Target, a DUF6894 domain-containing protein from Methylobacteriaceae: MPRYYFDIDDSISIHDEQGQDFSDSAAAQAEAFRRAAVYGGDPANLEKSGVIVVTVRDGPDSVVVRVRLICQVDDRKPGAGANSGVQGSMPHVA

Starting nanobody: QVQLQESGGGLVQAGGSLRLSCAASGSISSDAFVGWYRQAPGKQREFVAISLLTSRGYAGSVKGRFTISRDNAKNTVYLQMNSLEPEDTAVYYCNVKDGRDRYWGQGTQVTVSA

In silico complex, binder last:
Amino acid sequence: MPRYYFDIDDSISIHDEQGQDFSDSAAAQAEAFRRAAVYGGDPANLEKSGVIVVTVRDGPDSVVVRVRLICQVDDRKPGAGANSGVQGSMPHVA
Amino acid sequence: QVQLQESGGGLVQAGGSLRLSCAASGSISSDAFVGWYRQAPGKQREFVAISLLTSRGYAGSVKGRFTISRDNAKNTVYLQMNSLEPEDTAVYYCNVKDGRDRYWGQGTQVTVSA
């Protein structure tokens, strides 16, 4: 079975020199999804950068696929507490 | 519930080597994060090394000198520390995250003298 390598990058680079055997690149891609989910399942990892990249290689410089897990926090609160973007309304400090 | 016990710390001269061990009292899944952190007096705890499945990551200050490894049969995580410097002096903590469970050891002191 071919050997694939799984690098994980966020604020640090987590490099795979050992690898793991899979039947084909589709199986390796499914494993990359799983590793992204495991890594991103820790809230501390999501709070660091909001972007986690799992790179699948089949050789030292041979990239097969990249999986990006992106977490974005979208603050939908209007400035009613007056402290999120307050300028131009009645002054209010929360 | 898993308990972690670090060992292998001690006093060593600069340029020397130590191997830290972290024995777990119960089974740790192959998907668990295992890692080492350290805390010098008056400083915040800092990342040293992490292992996830086949992938290994290191803090820049230790890369090339430290190696994390794992023996699943022995439920043990290791940190091989080579070319030690006085700046490596700290309490070293083993950390395991297995699913939602997070475990810390009580730490082992490493002191590197000039």

The site combines a helical face of the target (Arg34, Arg35, Val38, Tyr39), strand residues (Phe6, Ile8, Ile14, His15) and loop residues (Ile12, Asp16, Gln18, Asp42). All structures and effects on binding here are a prediction model's presumably reasonable guesses, and none has been measured. Numbering runs sequentially along each chain. Mutations are always in the nanobody, and each step is compared with the parent sequence, the best design so far.

## Step 1: Positions 33 and 57

Phe33 in CDR1 rests on the target's Val38 and Tyr39, while Gly57 in CDR2 grazes its Ser13 and Ile14. What does Phe33→Ser/Gly57→Leu do? Computed binding falls sharply, and no reliable pose emerges. Lost hydrophobic packing or crowding at 57 could each be responsible.

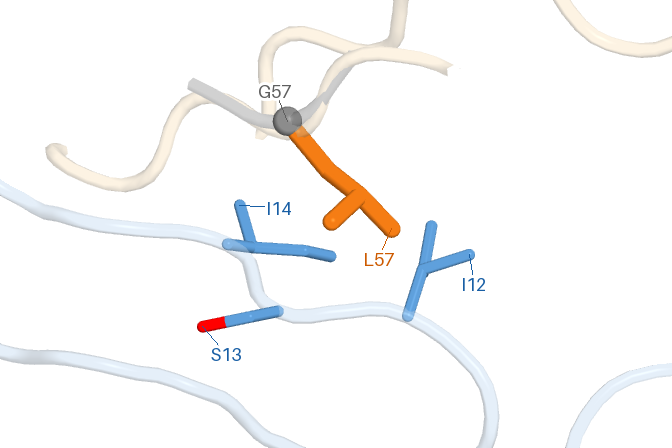
Gly57→Leu, overlaid on the parent's pose near target Ile12, Ser13 and Ile14, with old side chains gray, new ones orange and target residues blue. Each close-up shows one of several predicted models, with close polar atoms joined by dashes; only those that persist from model to model count as bonds in the text.

## Step 2: Position 54

Thr54 in CDR2 hydrogen-bonds to the target's Asp16 and Arg35 and leans on Gln18. How does Thr54→Tyr fare? It is a far poorer predicted binder, which the model cannot place with confidence. Tyrosine keeps a hydroxyl, but probably holds it too far out for the same partners.

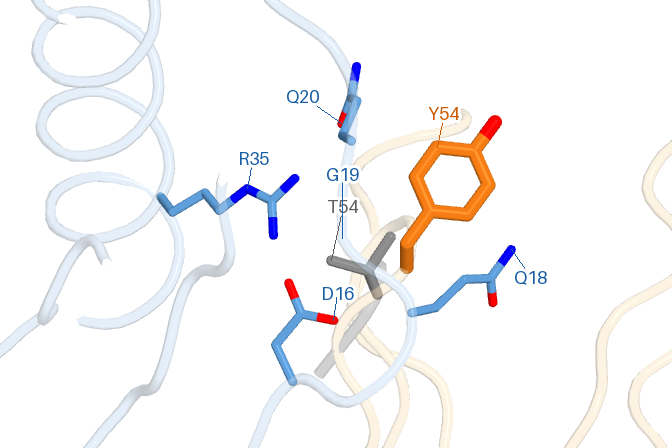
Thr54→Tyr beside target Asp16, Gln18 and Arg35.

## Step 3: Positions 31 and 52

Asp31 in CDR1 forms a salt bridge with the target's Arg34, and Leu52 in CDR2 brushes its Ile8, Val38 and Tyr39. What follows from Asp31→Tyr/Leu52→Val? Computed binding goes down. Tyr31 hydrogen-bonds to target Glu31 and packs against it, Arg34 and Val38, while Val52 only skims Ile8. Thr54 also loses its bond to Arg35. The new contacts apparently fail to repay these losses and the missing salt bridge, though neither mutation can be singled out.

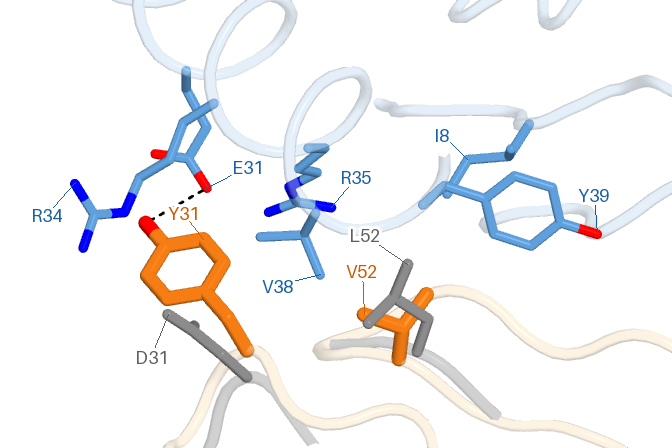
Asp31→Tyr/Leu52→Val with target Ile8, Glu31, Arg34 and Val38.

## Step 4: Position 50

Ile50 in CDR2 lies against the target's Ile14. What happens with Ile50→Gln? The mutation is predicted to diminish binding greatly, leaving the pose uncertain. A polar amide is likely a poor partner for this hydrocarbon surface.

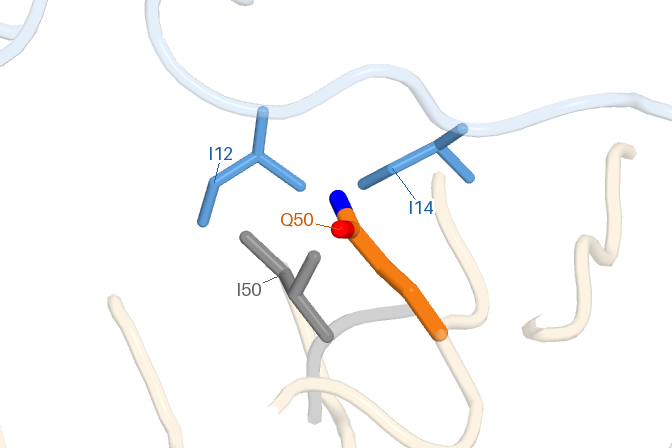
Ile50→Gln near target Ile12 and Ile14.

## Step 5: Position 53

Leu53 in CDR2 packs against the target's Arg35. What about Leu53→Gln? This is a better predicted binder and becomes the parent sequence. Gln53 packs against the same arginine, so the contacts do not explain the gain. An amide may sit comfortably among the helix's charged residues.

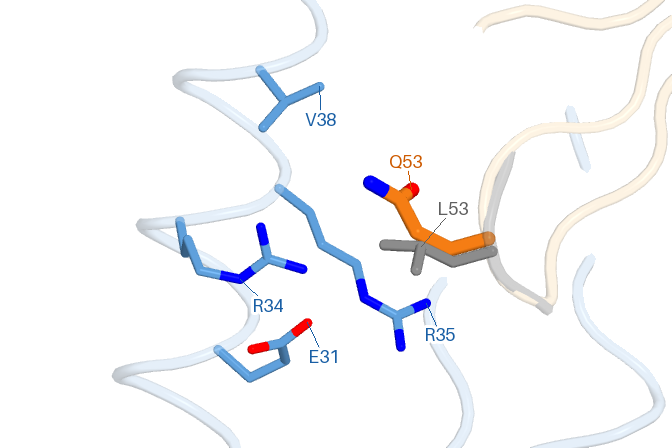
Leu53→Gln with target Glu31, Arg34, Arg35 and Val38.

## Step 6: Position 56

Arg56 in CDR2 makes a backbone-to-backbone hydrogen bond with the target's His15. How does Arg56→Thr compare? Computed binding drops steeply. Thr56 keeps that bond, leaving the loss unexplained by contacts. Arginine's length or charge may matter near this acidic stretch of the target.

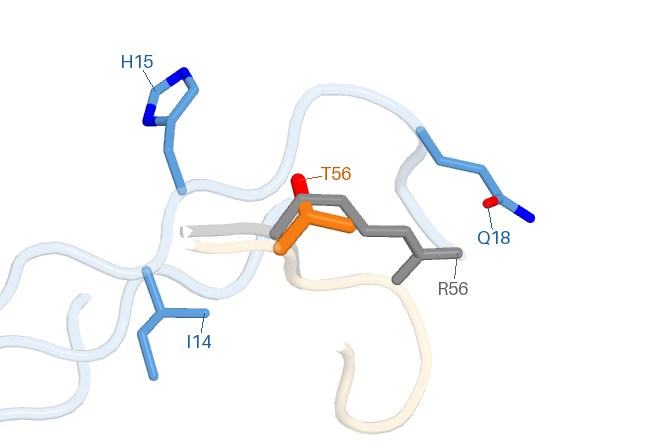
Arg56→Thr beside target Ile14, His15 and Gln18.

## Step 7: Positions 58 and 102

Tyr58 in CDR2 lightly touches the target's Ser13, and Arg102 in CDR3 forms a salt bridge with its Asp42. Where does Tyr58→Gln/Arg102→Lys lead? To a much poorer predicted binder, with no dependable pose. Lysine keeps the charge but lacks arginine's two-pronged grip on a carboxylate, although losing the ring at 58 could matter just as much.

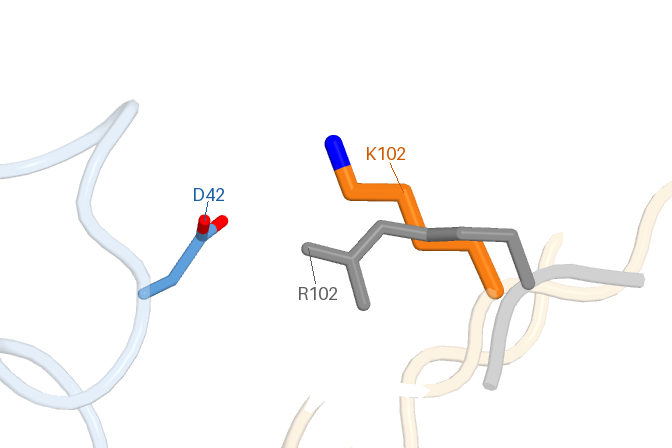
Arg102→Lys facing target Asp42.

## Step 8: Position 33

In the current parent, Phe33 packs against the target's Tyr39. What does the larger ring of Phe33→Trp bring? A large fall in computed binding, and the model no longer settles on a complex. The indole may be too bulky for this spot.

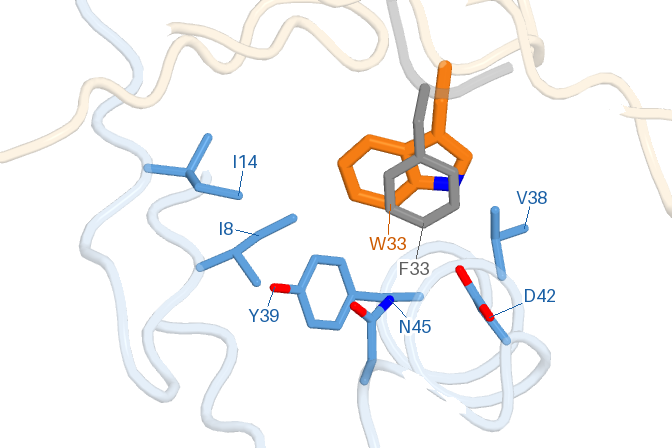
Phe33→Trp among target Val38, Tyr39, Asp42 and Asn45.

## Step 9: Position 57

Gly57 makes only glancing contact with the target's Ser13 and Ile14. What is the effect of Gly57→Val? It is predicted to diminish binding severely, and the pose becomes unreliable. There may be no room for a side chain, or the backbone may need glycine's flexibility. The leucine in step 1 could have met the same problem.

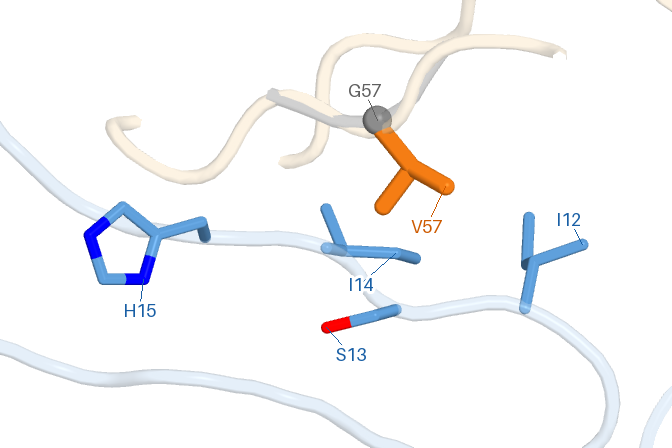
Gly57→Val, overlaid on the parent's pose along target Ile12 through His15.

## Step 10: Position 33

Phe33 still sits against the target's Tyr39. How does Phe33→Ile turn out? Computed binding goes up, and the mutation joins Gln53 in the parent sequence. Ile33 keeps the Tyr39 contact, and Leu52 now packs against the target's Ile8, Arg35 and Val38. A more compact hydrophobic residue plausibly lets CDR2 settle closer, which would also fit the tryptophan result.

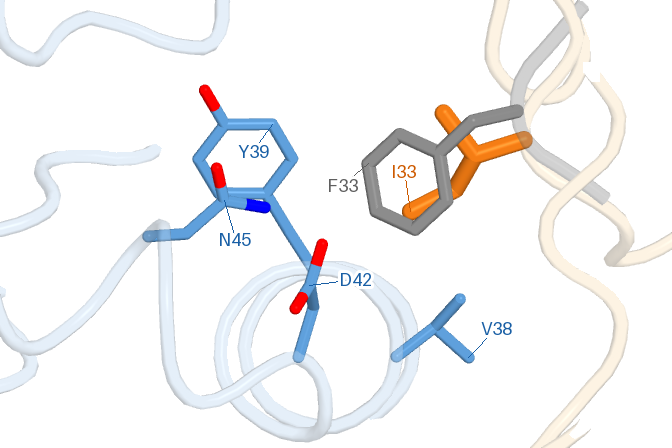
Phe33→Ile beside target Val38, Tyr39 and Asp42.

## Step 11: Position 57

Gly57 continues to skim the target's Ser13 and Ile14. What does a charged residue do, in Gly57→Asp? The variant is a far poorer predicted binder and has no trustworthy pose. Since both hydrophobic and acidic replacements cost so much, the trouble is probably having a side chain here at all.

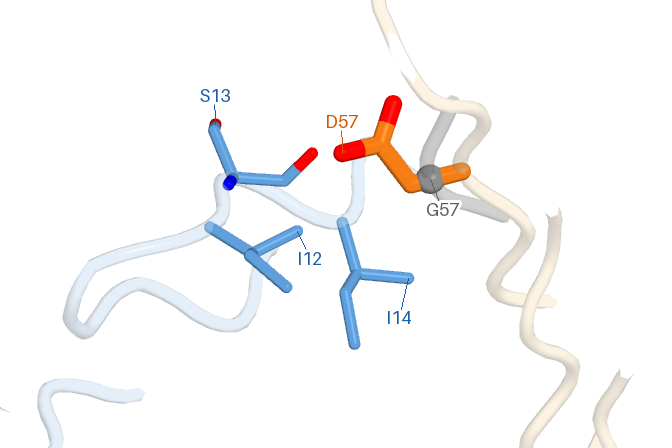
Gly57→Asp near target Ile12, Ser13 and Ile14.

## Step 12: Position 31

Asp31 now touches the target's Val38 as well as pairing with its Arg34. What comes of Asp31→Ile? Computed binding goes down a long way. Ile31 packs against both residues but cannot form the salt bridge. As the tyrosine in step 3 also suggests, packing seems a poor substitute for this charge pair.

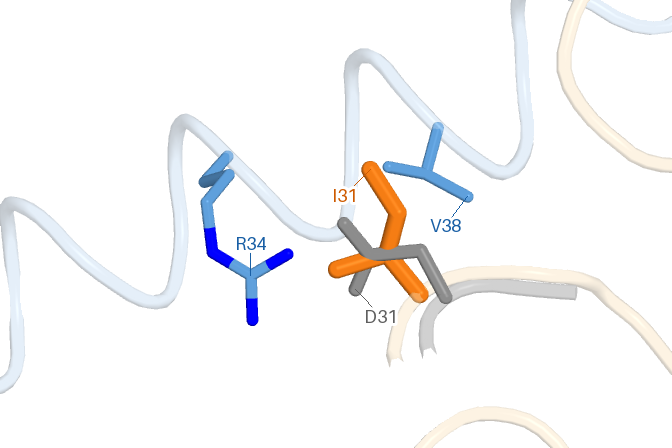
Asp31→Ile with target Arg34 and Val38.

## Step 13: Positions 52 and 53

Leu52 packs against the target's Ile8, Arg35, Val38 and Tyr39, and Gln53 against Arg35. What happens with Leu52→Phe/Gln53→Leu, which restores the original residue at 53? The pair is predicted to boost binding and is carried forward with Ile33. Both positions keep their partners. Phenylalanine may fill the space between strand and helix more fully, an appealing explanation given that step 5 favored glutamine at 53, but it is never tested alone.

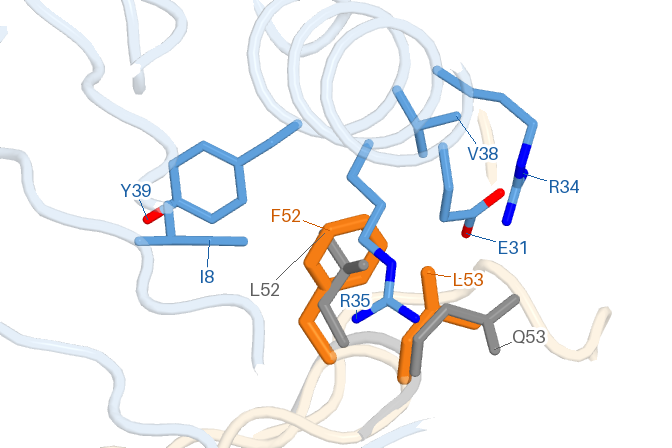
Leu52→Phe/Gln53→Leu against target Ile8, Arg35, Val38 and Tyr39.

## Step 14: Position 54

Thr54 retains its hydrogen bonds to the target's Asp16 and Arg35 and its contact with Gln18. How does Thr54→Lys perform? Predicted binding is greatly diminished. Lys54 touches Gln18 but makes neither bond, and the nanobody's Ser55 picks up a contact with Asp16. Like tyrosine, lysine is probably too long to bridge the two partners, and Arg35 may also repel it.

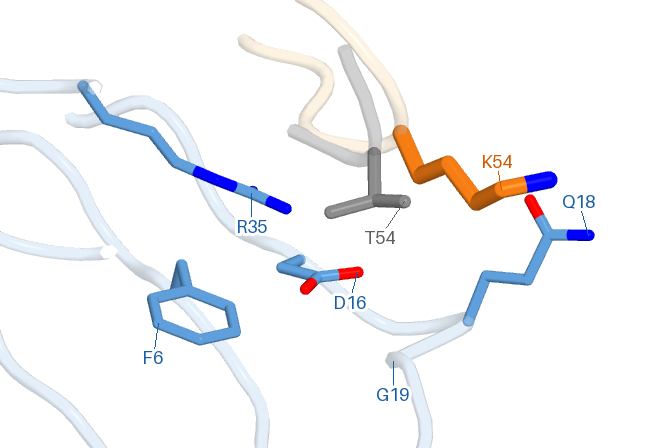
Thr54→Lys among target Asp16, Gln18 and Arg35.

## Step 15: Positions 52 and 56

Phe52 nestles among the target's Ile8, Arg35, Val38 and Tyr39, while Arg56 bonds to His15 backbone to backbone. What is the result of Phe52→Glu/Arg56→Phe? Computed binding plunges, and the model finds no convincing arrangement. Burying a carboxylate in a mostly hydrophobic pocket is likely costly, but step 6 shows that replacing Arg56 can be enough by itself.

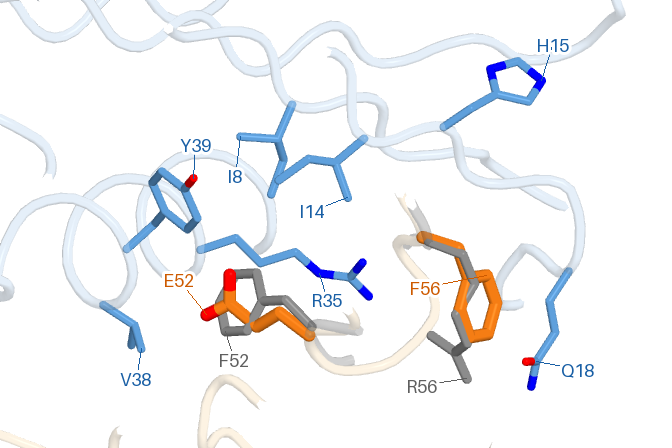
Phe52→Glu/Arg56→Phe, overlaid on the parent's pose near target Ile8, His15, Arg35, Val38 and Tyr39.

## Step 16: Position 55

Ser55 in CDR2 hydrogen-bonds to the backbone of the target's Phe6 and packs against Ile14. What does Ser55→Val change? It makes a much poorer predicted binder. Val55 packs against the target's Phe6, Ile8, Ile14 and Asp16, and Thr54 gains a contact with Gly19, but the bond to Phe6 is gone. Covering a backbone polar group without bonding to it probably costs more than the added packing returns.

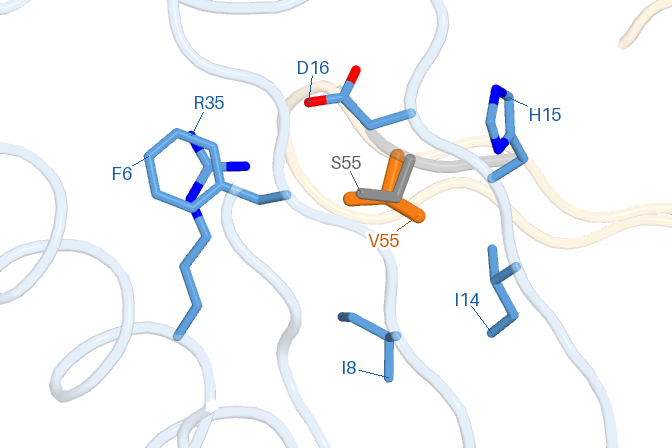
Ser55→Val with target Phe6, Ile8, Ile14 and Asp16.

## What the target wants

The best design comes from step 13 and differs from the start by Phe33→Ile/Leu52→Phe. It is a far better predicted binder than the starting nanobody, with a confidently modelled interface.

Final sequence: QVQLQESGGGLVQAGGSLRLSCAASGSISSDAIVGWYRQAPGKQREFVAISFLTSRGYAGSVKGRFTISRDNAKNTVYLQMNSLEPEDTAVYYCNVKDGRDRYWGQGTQVTVSA

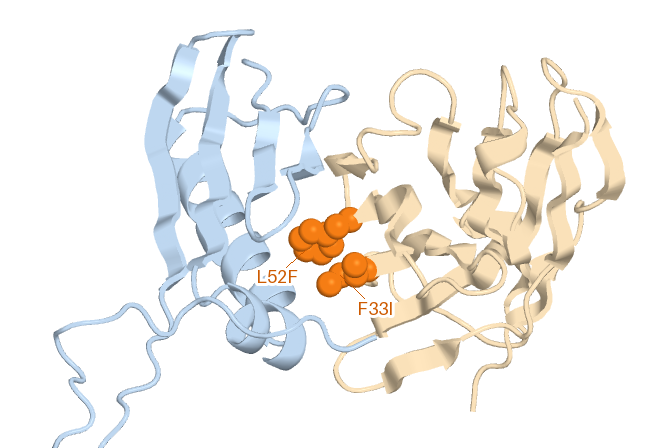
The final complex, with the target pale blue, the nanobody pale orange and the side chains that differ from the start as orange spheres.

The predictions favor a hydrophobic center, built largely from CDR2. Phe52 sits among the target's Ile8, Arg35, Val38 and Tyr39, a compact Ile33 meets Tyr39, and Ile50 covers Ile12 and Ile14. Framework Phe47, never varied, also touches Ile12. Position 53 accommodates leucine or glutamine against the target's Arg35.

Beside that center, they favor short hydroxyl side chains: Thr54 for the target's Asp16 and Arg35, and Ser55 for its Phe6 backbone. Arg56 and Gly57 are best retained. Charge pairs complete the interface, with Asp31 meeting the target's Arg34, and Lys97 and Arg102 meeting its Asp42, though neither CDR3 residue is tested alone.

The predictions argue against tryptophan at 33, a polar residue at 50, long side chains at 54 and any side chain at 57. They also disfavor trading a salt bridge or hydrogen bond for packing at 31 or 55.